Fitting a Minibinder to a Peroxiredoxin

How can a small protein grip a surface where oily side chains, charged groups and exposed backbone lie side by side? Covering the oily parts releases water, but any polar group buried along with them needs a new partner. That is the problem at this site on a peroxiredoxin from the Terrabacteria group. Nothing here is measured: the structures and all effects on binding come from a computer model's assessment of the interface.

The target sequence, which may be one domain of the protein, is: MTGKAVISLTTGLEDPERVTVAFLVAVGAAEEGRPTLMFLTKEAVRLVVPGTATGTACTGCPPLETLMKRYRAAGGTYLACPICVDAKGLDGTGFIDGAEVGGTVPMWRWIGDEGATTFSY

The starting binder is: SRYSLEDDPDEIAREFYRDNYGNPPSPEKGRLSPEEREALRRLLRSSPDGEITNTQMYAFQKRWRREHAQ

In silico complex, binder last:
């Protein structure tokens, strides 16, 4: 059993390559058996709105929707910051499966005493 | 994070704002009206094990404010 991973993602589809890289890292962590959380802030909170990822495919990369399906199938989850959800005019109740609303304290409680390897995009 | 029927509803509200919005408590923040307090208790009673998630608390606060907006 390997330790937890947190991928902090602040970027949305204004930079689809960065988002795709973040998901490649997240899928890698989750498929290696790590408990994995994506903490979403700023534009990234839009990614858990159903349908947002559809059609995003960077050259040489798997489609984003495919990566997100793999991520969830491997047990990966999301935490979308309510400040950012509110600022973007989203209501937060219709997010994709595996996505919850929660700020920084819920994130730190998820990390817990055992810690986590963290990546930021 | 989960919130429990066994907790004081005003404490639940204060913790929710502190933990999710980073706001320091003020005397008014996290103080629920009697009606909102009872509505939160009803939600907690109807939930498995008398508990709700952070997302459910978020949804409750959003719904309450929408229905009681001036």
């Amino acid at each position: 059993m390997t330790g937890k991973a947190v991928i902090s993602l602040t970027t949305g589809l204004e930079d689809p390559e960065r988002v795709t890289v973040a998901f490649l890292v997240a899928v890698g962590a989750a498929e290696e058996g790590r408990p994995t959380l994506m903490f979403l802030t700023k534009e990234a909170v839009r990614l858990v709105v159903p349908g947002t990822a559809t059609g995003t495919a960077c050259t040489g990369c798997p489609p984003l929707e495919t990566l997100m399906k793999r991520y969830r199938a491997a047990g990966g989850t999301y935490l979308a910051c309510p400040i950012c959800v509110d600022a973007k005019g989203l209501d937060g109740t219709g997010f994709i499966d595996g996505a919850e609303v929660g700020g920084t304290v819920p994130m730190w409680r998820w990390i817990g005493d055992e810690g986590a390897t963290t990546f930021s995009y | 994070s989960r919130y429990s029927l066994e907790d004081d509803p005003d404490e639940i509200a204060r913790e929710f704002y502190r933990d999710n919005y980073g706001n320091p408590p003020s005397p008014e923040k996290g103080r629920l009206s009697p009606e909102e307090r009872e509505a939160l208790r009803r939600l907690l009673r109807s939930s498995p094990d008398g508990e709700i998630t952070n997302t459910q608390m978020y949804a409750f606060q959003k719904r309450w404010r929408r229905e009681h907006a001036q």

The binder has 70 residues, and every residue named with a higher number belongs to the target. At the start, the binder's first helix places D19 against target V105 and R109, N20 against P82 and G103, and Y21 against P82, I83 and D86. Its fourth helix brings N54, T55, Y58, A59 and K62 to the target. Each round mutates the parent sequence, meaning the best design so far, and is judged against it.

Round 1. What happens with R to G at position 18 and Y to F at position 21?

Result: A large predicted loss, with no reliable bound arrangement. In the parent, R18 sits near the like charge of target R109, while Y21 rests on P82, I83 and D86 and hydrogen bonds to D86. Phenylalanine lacks the hydroxyl for that bond, and glycine can loosen a helix. Either could outweigh any relief from charge repulsion.

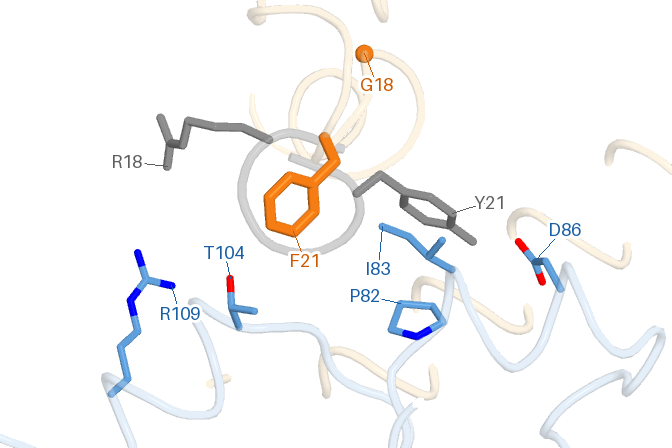
Y21F and R18G laid onto the parent's pose near target P82, I83, D86 and R109, with old side chains gray, new ones orange and target residues blue. Throughout, dashed lines are the polar contacts of just the one model drawn; the text follows the consensus of the predictions, so the two can differ.

Round 2. How does the binder respond to S to F at position 1 and D to E at position 19?

Result: The pair brings a predicted loss. The terminal serine's hydrogen bond to target R109 gives way to a glancing contact. E19 keeps the salt bridge to R109 but lies on P106, giving up D19's packing and backbone hydrogen bond with V105. Binder N20 also loses its bond to G103. Although Y58 gains contacts, the first helix seems less well seated.

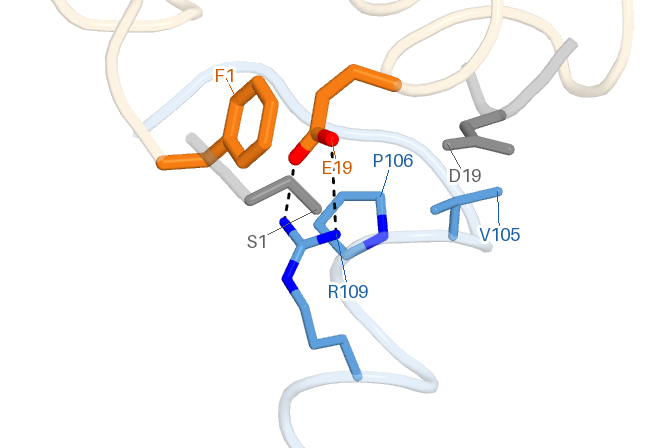
D19E and S1F beside target V105, P106 and R109.

Round 3. What follows from N to A at position 20 and N to Y at position 54?

Result: The outcome is a predicted loss. Both asparagines hydrogen bond to target backbone, N20 at G103 and N54 at V101. Their replacements offer only packing, A20 on P82 and Y54 on P106. Binder D19 finds new backbone partners but loses its salt bridge. The small amides may suit this exposed backbone better, though their effects cannot be separated here.

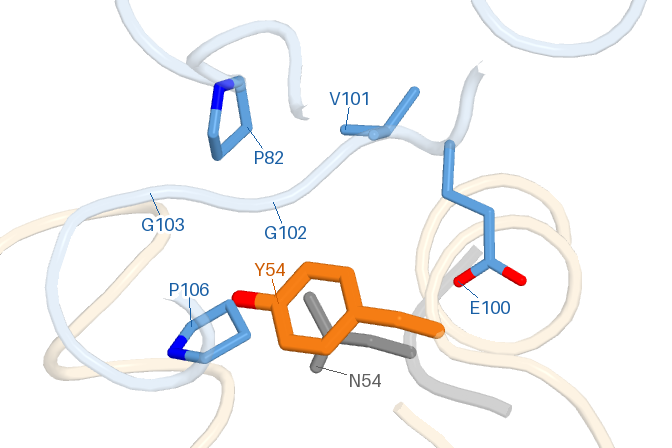
N54Y with target E100, V101, G103 and P106.

Round 4. What does N to Y at position 20 do alone?

Result: This mutation gives a predicted loss. Y20 abandons the bond to target G103, packs on P82, I83 and D86, and hydrogen bonds to D86. That is the patch binder Y21 already uses, and Y21 loses touch with P82 while D19 loses its salt bridge. The two rings probably compete for one surface.

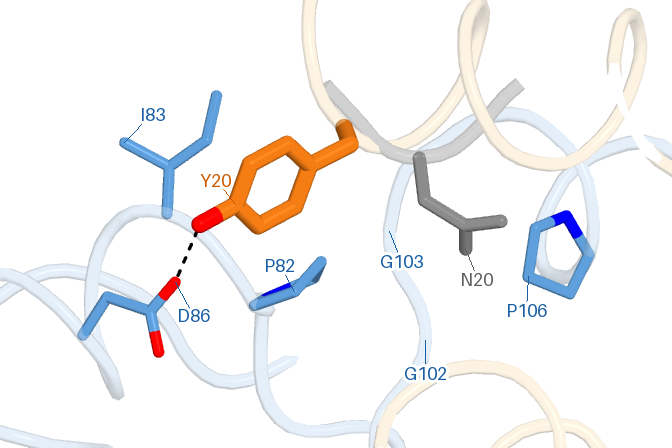
N20Y near target P82, I83, D86 and G103.

Round 5. What is the effect of A to I at position 59?

Result: A predicted gain, and I59 enters the parent sequence. From the fourth helix, alanine reaches only target T93, whereas isoleucine covers both G92 and T93. Neighboring Y58 adds contact with V85. Glycine leaves the target's loop open to close approach, so a larger nonpolar side chain plausibly fills spare room there.

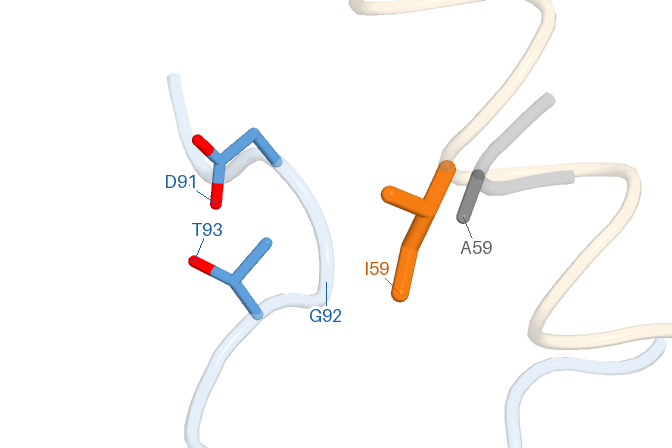
A59I beside target D91, G92 and T93.

Round 6. How do Y to T at position 21 and K to R at position 62 fare?

Result: Together they produce a predicted loss. T21 only grazes target I83, leaving behind the tyrosine's broad packing and its bond to D86. R62 lies against D91 without the lysine's salt bridge to D86. That target aspartate thus loses two partners, a likely cost, and binder D19 loses its salt bridge as well.

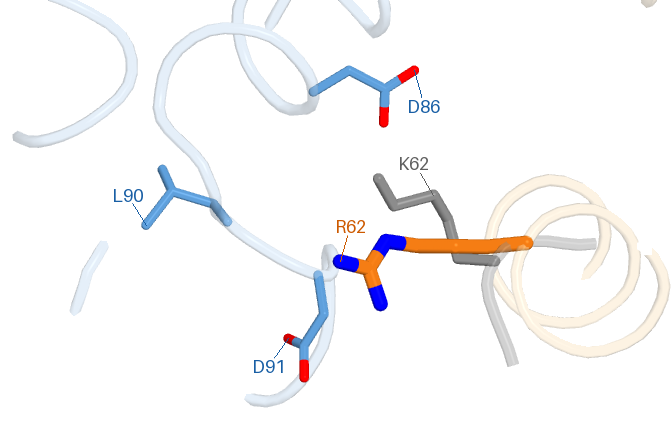
K62R near target D86, L90 and D91.

Round 7. What comes of G to L at position 22 and N to D at position 23?

Result: There is a predicted gain, so both mutations are carried forward. Neither original residue, in the loop after the first helix, holds a steady contact with the target. L22 now brushes T104 and V105, while D23 stays clear. A little nonpolar cover or a less flexible loop might help, but such faint contact does not settle the cause.

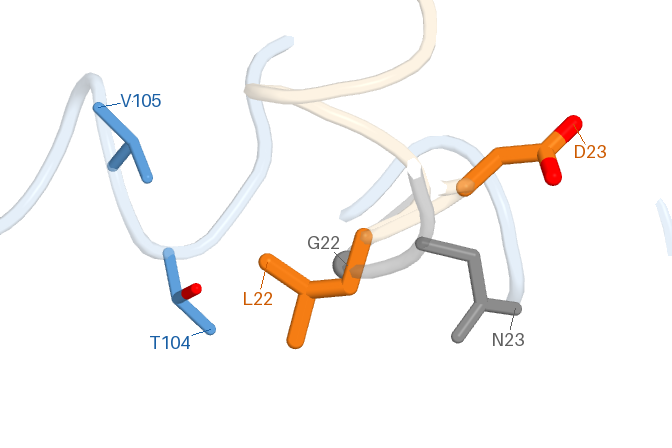
G22L and N23D with target T104 and V105.

Round 8. What about E to R at position 6 and Q to D at position 61?

Result: The variant shows a predicted loss. Neither position makes lasting contact with the target before or after, so the contacts offer no explanation. Aspartate is a poor helix former and might unsettle the fourth helix, but that is conjecture.

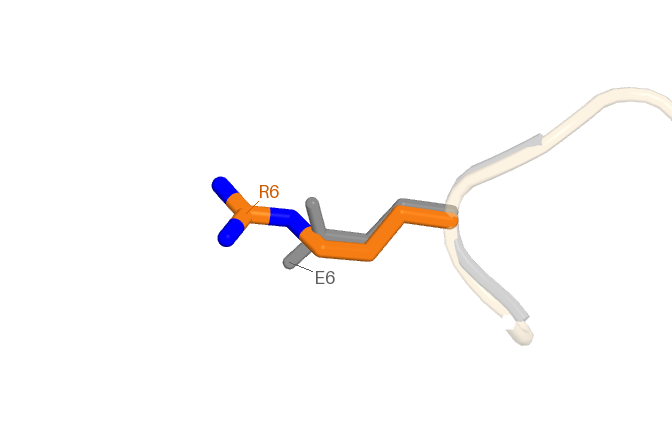
E6R, with no target residue close enough to draw.

Round 9. Where do L to Q at position 22 and I to H at position 59 lead?

Result: They lead to a predicted loss. Q22 trades light nonpolar contact for a hydrogen bond to target T104. H59 still covers G92 and T93 and adds a bond to the G92 backbone. However, binder Y58 loses packing on D86, D91 and G92. New hydrogen bonds must pay for displacing water, and these may not compensate for the disturbed tyrosine.

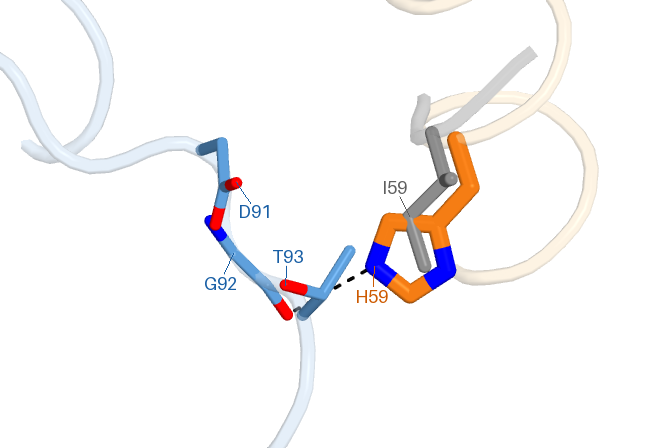
I59H beside target D91, G92 and T93.

Round 10. What changes with P to D at position 25 and S to A at position 26?

Result: A predicted gain puts both into the parent sequence. These positions lie where the binder's loop enters its second helix, and neither the old nor the new residues steadily touch the target. Elsewhere, Y58 gains a hydrogen bond to the backbone of target L90. Aspartate can cap a helix and alanine favors one, so the benefit may be indirect.

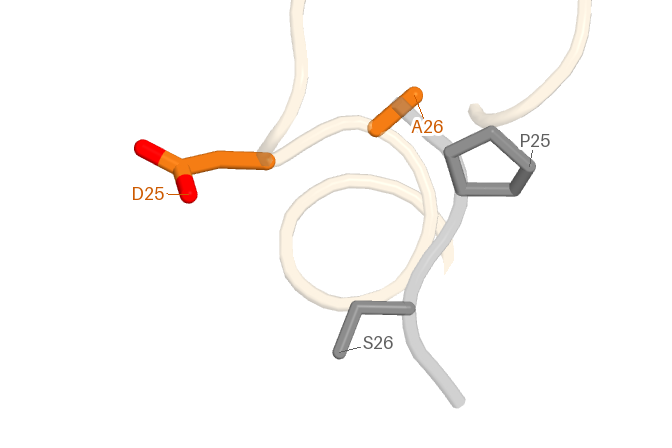
P25D and S26A, with the old binder laid onto the new pose and no target residue close enough to draw.

Round 11. How does the design take N to W at position 20 and Y to K at position 58?

Result: The predicted loss is large, and the model cannot place the binder with confidence. In the parent, Y58 packs against target P82, V85, D86, D91, G92 and V101, with hydrogen bonds to D86 and the L90 backbone. A flexible, charged lysine is unlikely to replace that ring. Tryptophan may also crowd the spot where N20 bonds to G103 and now touches P106.

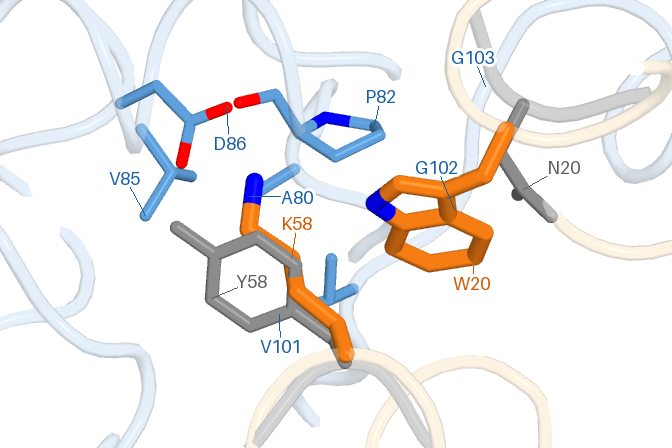
Y58K and N20W laid onto the parent's pose near target P82, V85, D86, V101 and G103.

Round 12. What results from L to I at position 22 and K to N at position 62?

Result: Predicted binding is essentially unchanged, and the parent stays. I22 skims target T104 and V105 just as leucine does. N62 keeps contact with D91 but drops the salt bridge to D86, which binder R65 takes over. This suggests that the positive partner for D86 can come from more than one position.

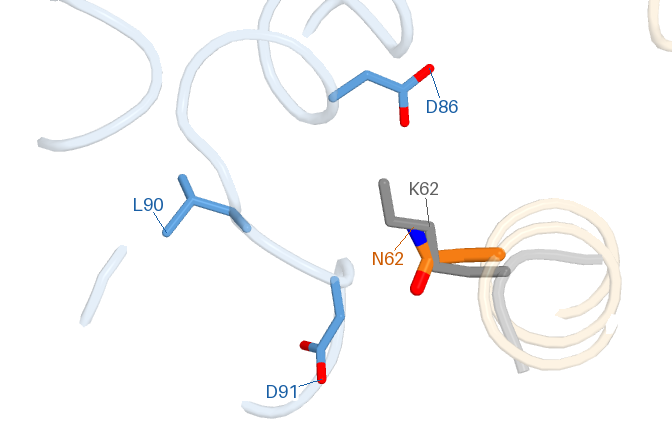
K62N near target D86, L90 and D91.

Round 13. What if the mutations are Y to K at position 21 and K to R at position 62?

Result: A large predicted loss leaves no trustworthy bound structure. Lysine could in principle pair with target D86, but it lacks the flat face that Y21 lays on P82 and I83. Arginine preserves the charge that K62 offers D86, so the missing ring is the likelier cause, although neither mutation is tested alone.

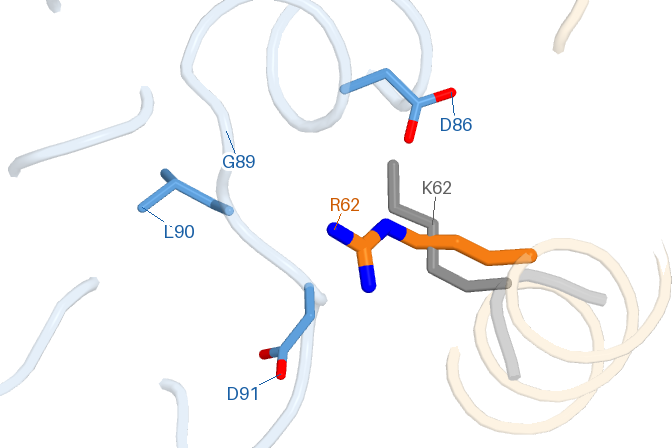
K62R with target D86, G89, L90 and D91.

Round 14. How do Y to D at position 21 and N to Y at position 54 play out?

Result: This combination carries a large predicted loss. D21 leaves target P82, I83 and D86, perhaps repelled by the like charge of D86, and settles on G103 and T104, hydrogen bonding to the latter. Y54 exchanges the V101 backbone bond for contacts with P106 and R109. Binder N20 loses its hold on G103 and P106. The new contacts appear to be poor substitutes.

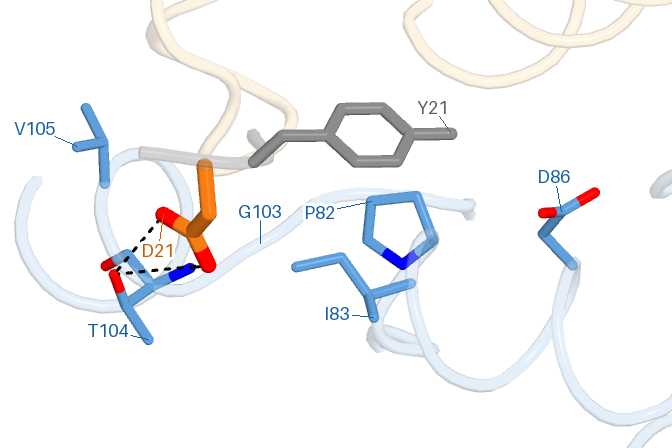
Y21D near target P82, I83, D86, G103 and T104.

Round 15. What do D to E at position 19 and I to Q at position 59 bring?

Result: They bring a predicted loss. E19 keeps both the packing on target V105 and the salt bridge to R109. Q59 hydrogen bonds to the G92 backbone but no longer packs on G92 or T93, and binder Y58 loses G92 too. The visible cost centers on position 59, echoing round 9, though glutamate may contribute.

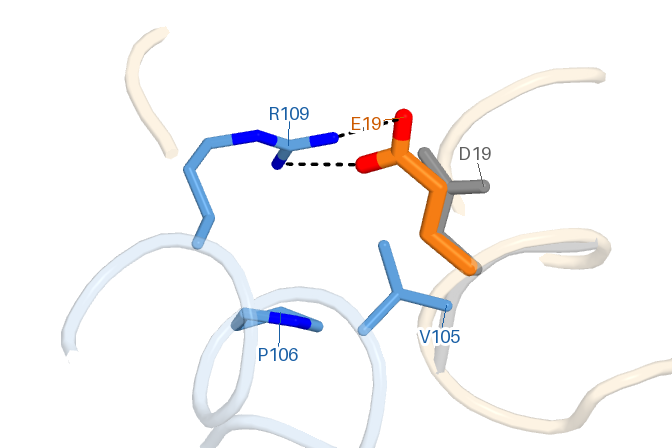
D19E beside target V105, P106 and R109.

Round 16. What happens with Y to H at position 58?

Result: The single mutation yields a predicted loss. H58 still hydrogen bonds to target D86 and touches D91 and V101, and its backbone partner switches from L90 to D91. It gives up the tyrosine's packing on P82, V85, D86 and G92. Despite added contacts from binder L22, T55 and K62, the smaller, more polar ring seems to fill this site less well.

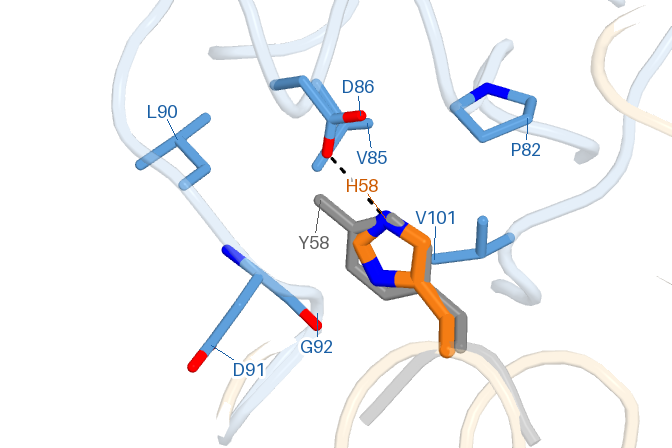
Y58H among target P82, V85, D86, L90, D91, G92 and V101.

The best design is the one from round 10, a large predicted gain over the start with a confidently modelled interface. It carries A to I at position 59, G to L at 22, N to D at 23, P to D at 25 and S to A at 26.

Its sequence is: SRYSLEDDPDEIAREFYRDNYLDPDAPEKGRLSPEEREALRRLLRSSPDGEITNTQMYIFQKRWRREHAQ

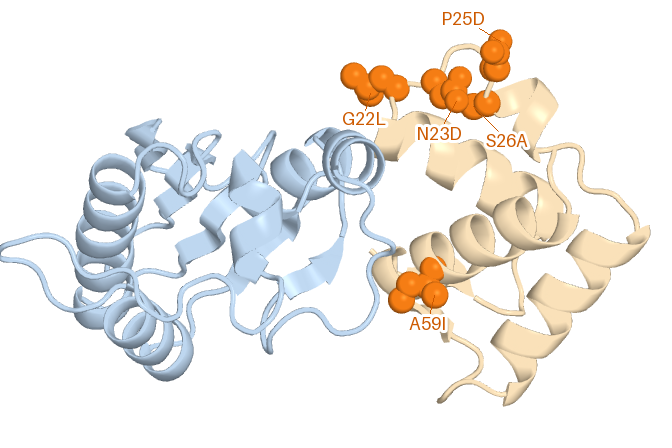
The final complex, with the target pale blue, the binder pale orange and side chains that differ from the start as orange spheres.

What does this target want from a binder? The predictions favor tyrosines at binder positions 21 and 58, which cover the nonpolar surface around target P82, I83 and V85 while both hydrogen bond to D86. The evidence is most direct at 58, since 21 never changes alone. They also favor a nearby positive charge for D86, from position 62 or possibly 65, and a branched nonpolar side chain at 59 over G92 and T93.

Along the target's stretch from E100 to R109, the favored design uses small polar residues: N54 and T55 for the V101 backbone, T55 also for E100, N20 for the G103 backbone, and D19 for the charge of R109. Leucine or isoleucine appears acceptable at position 22. The predictions argue against replacing either tyrosine, putting bulky rings at 20 or 54, or making 59 polar, although several of these lessons rest on paired mutations. An extra hydrogen bond is a doubtful bargain when it costs established packing.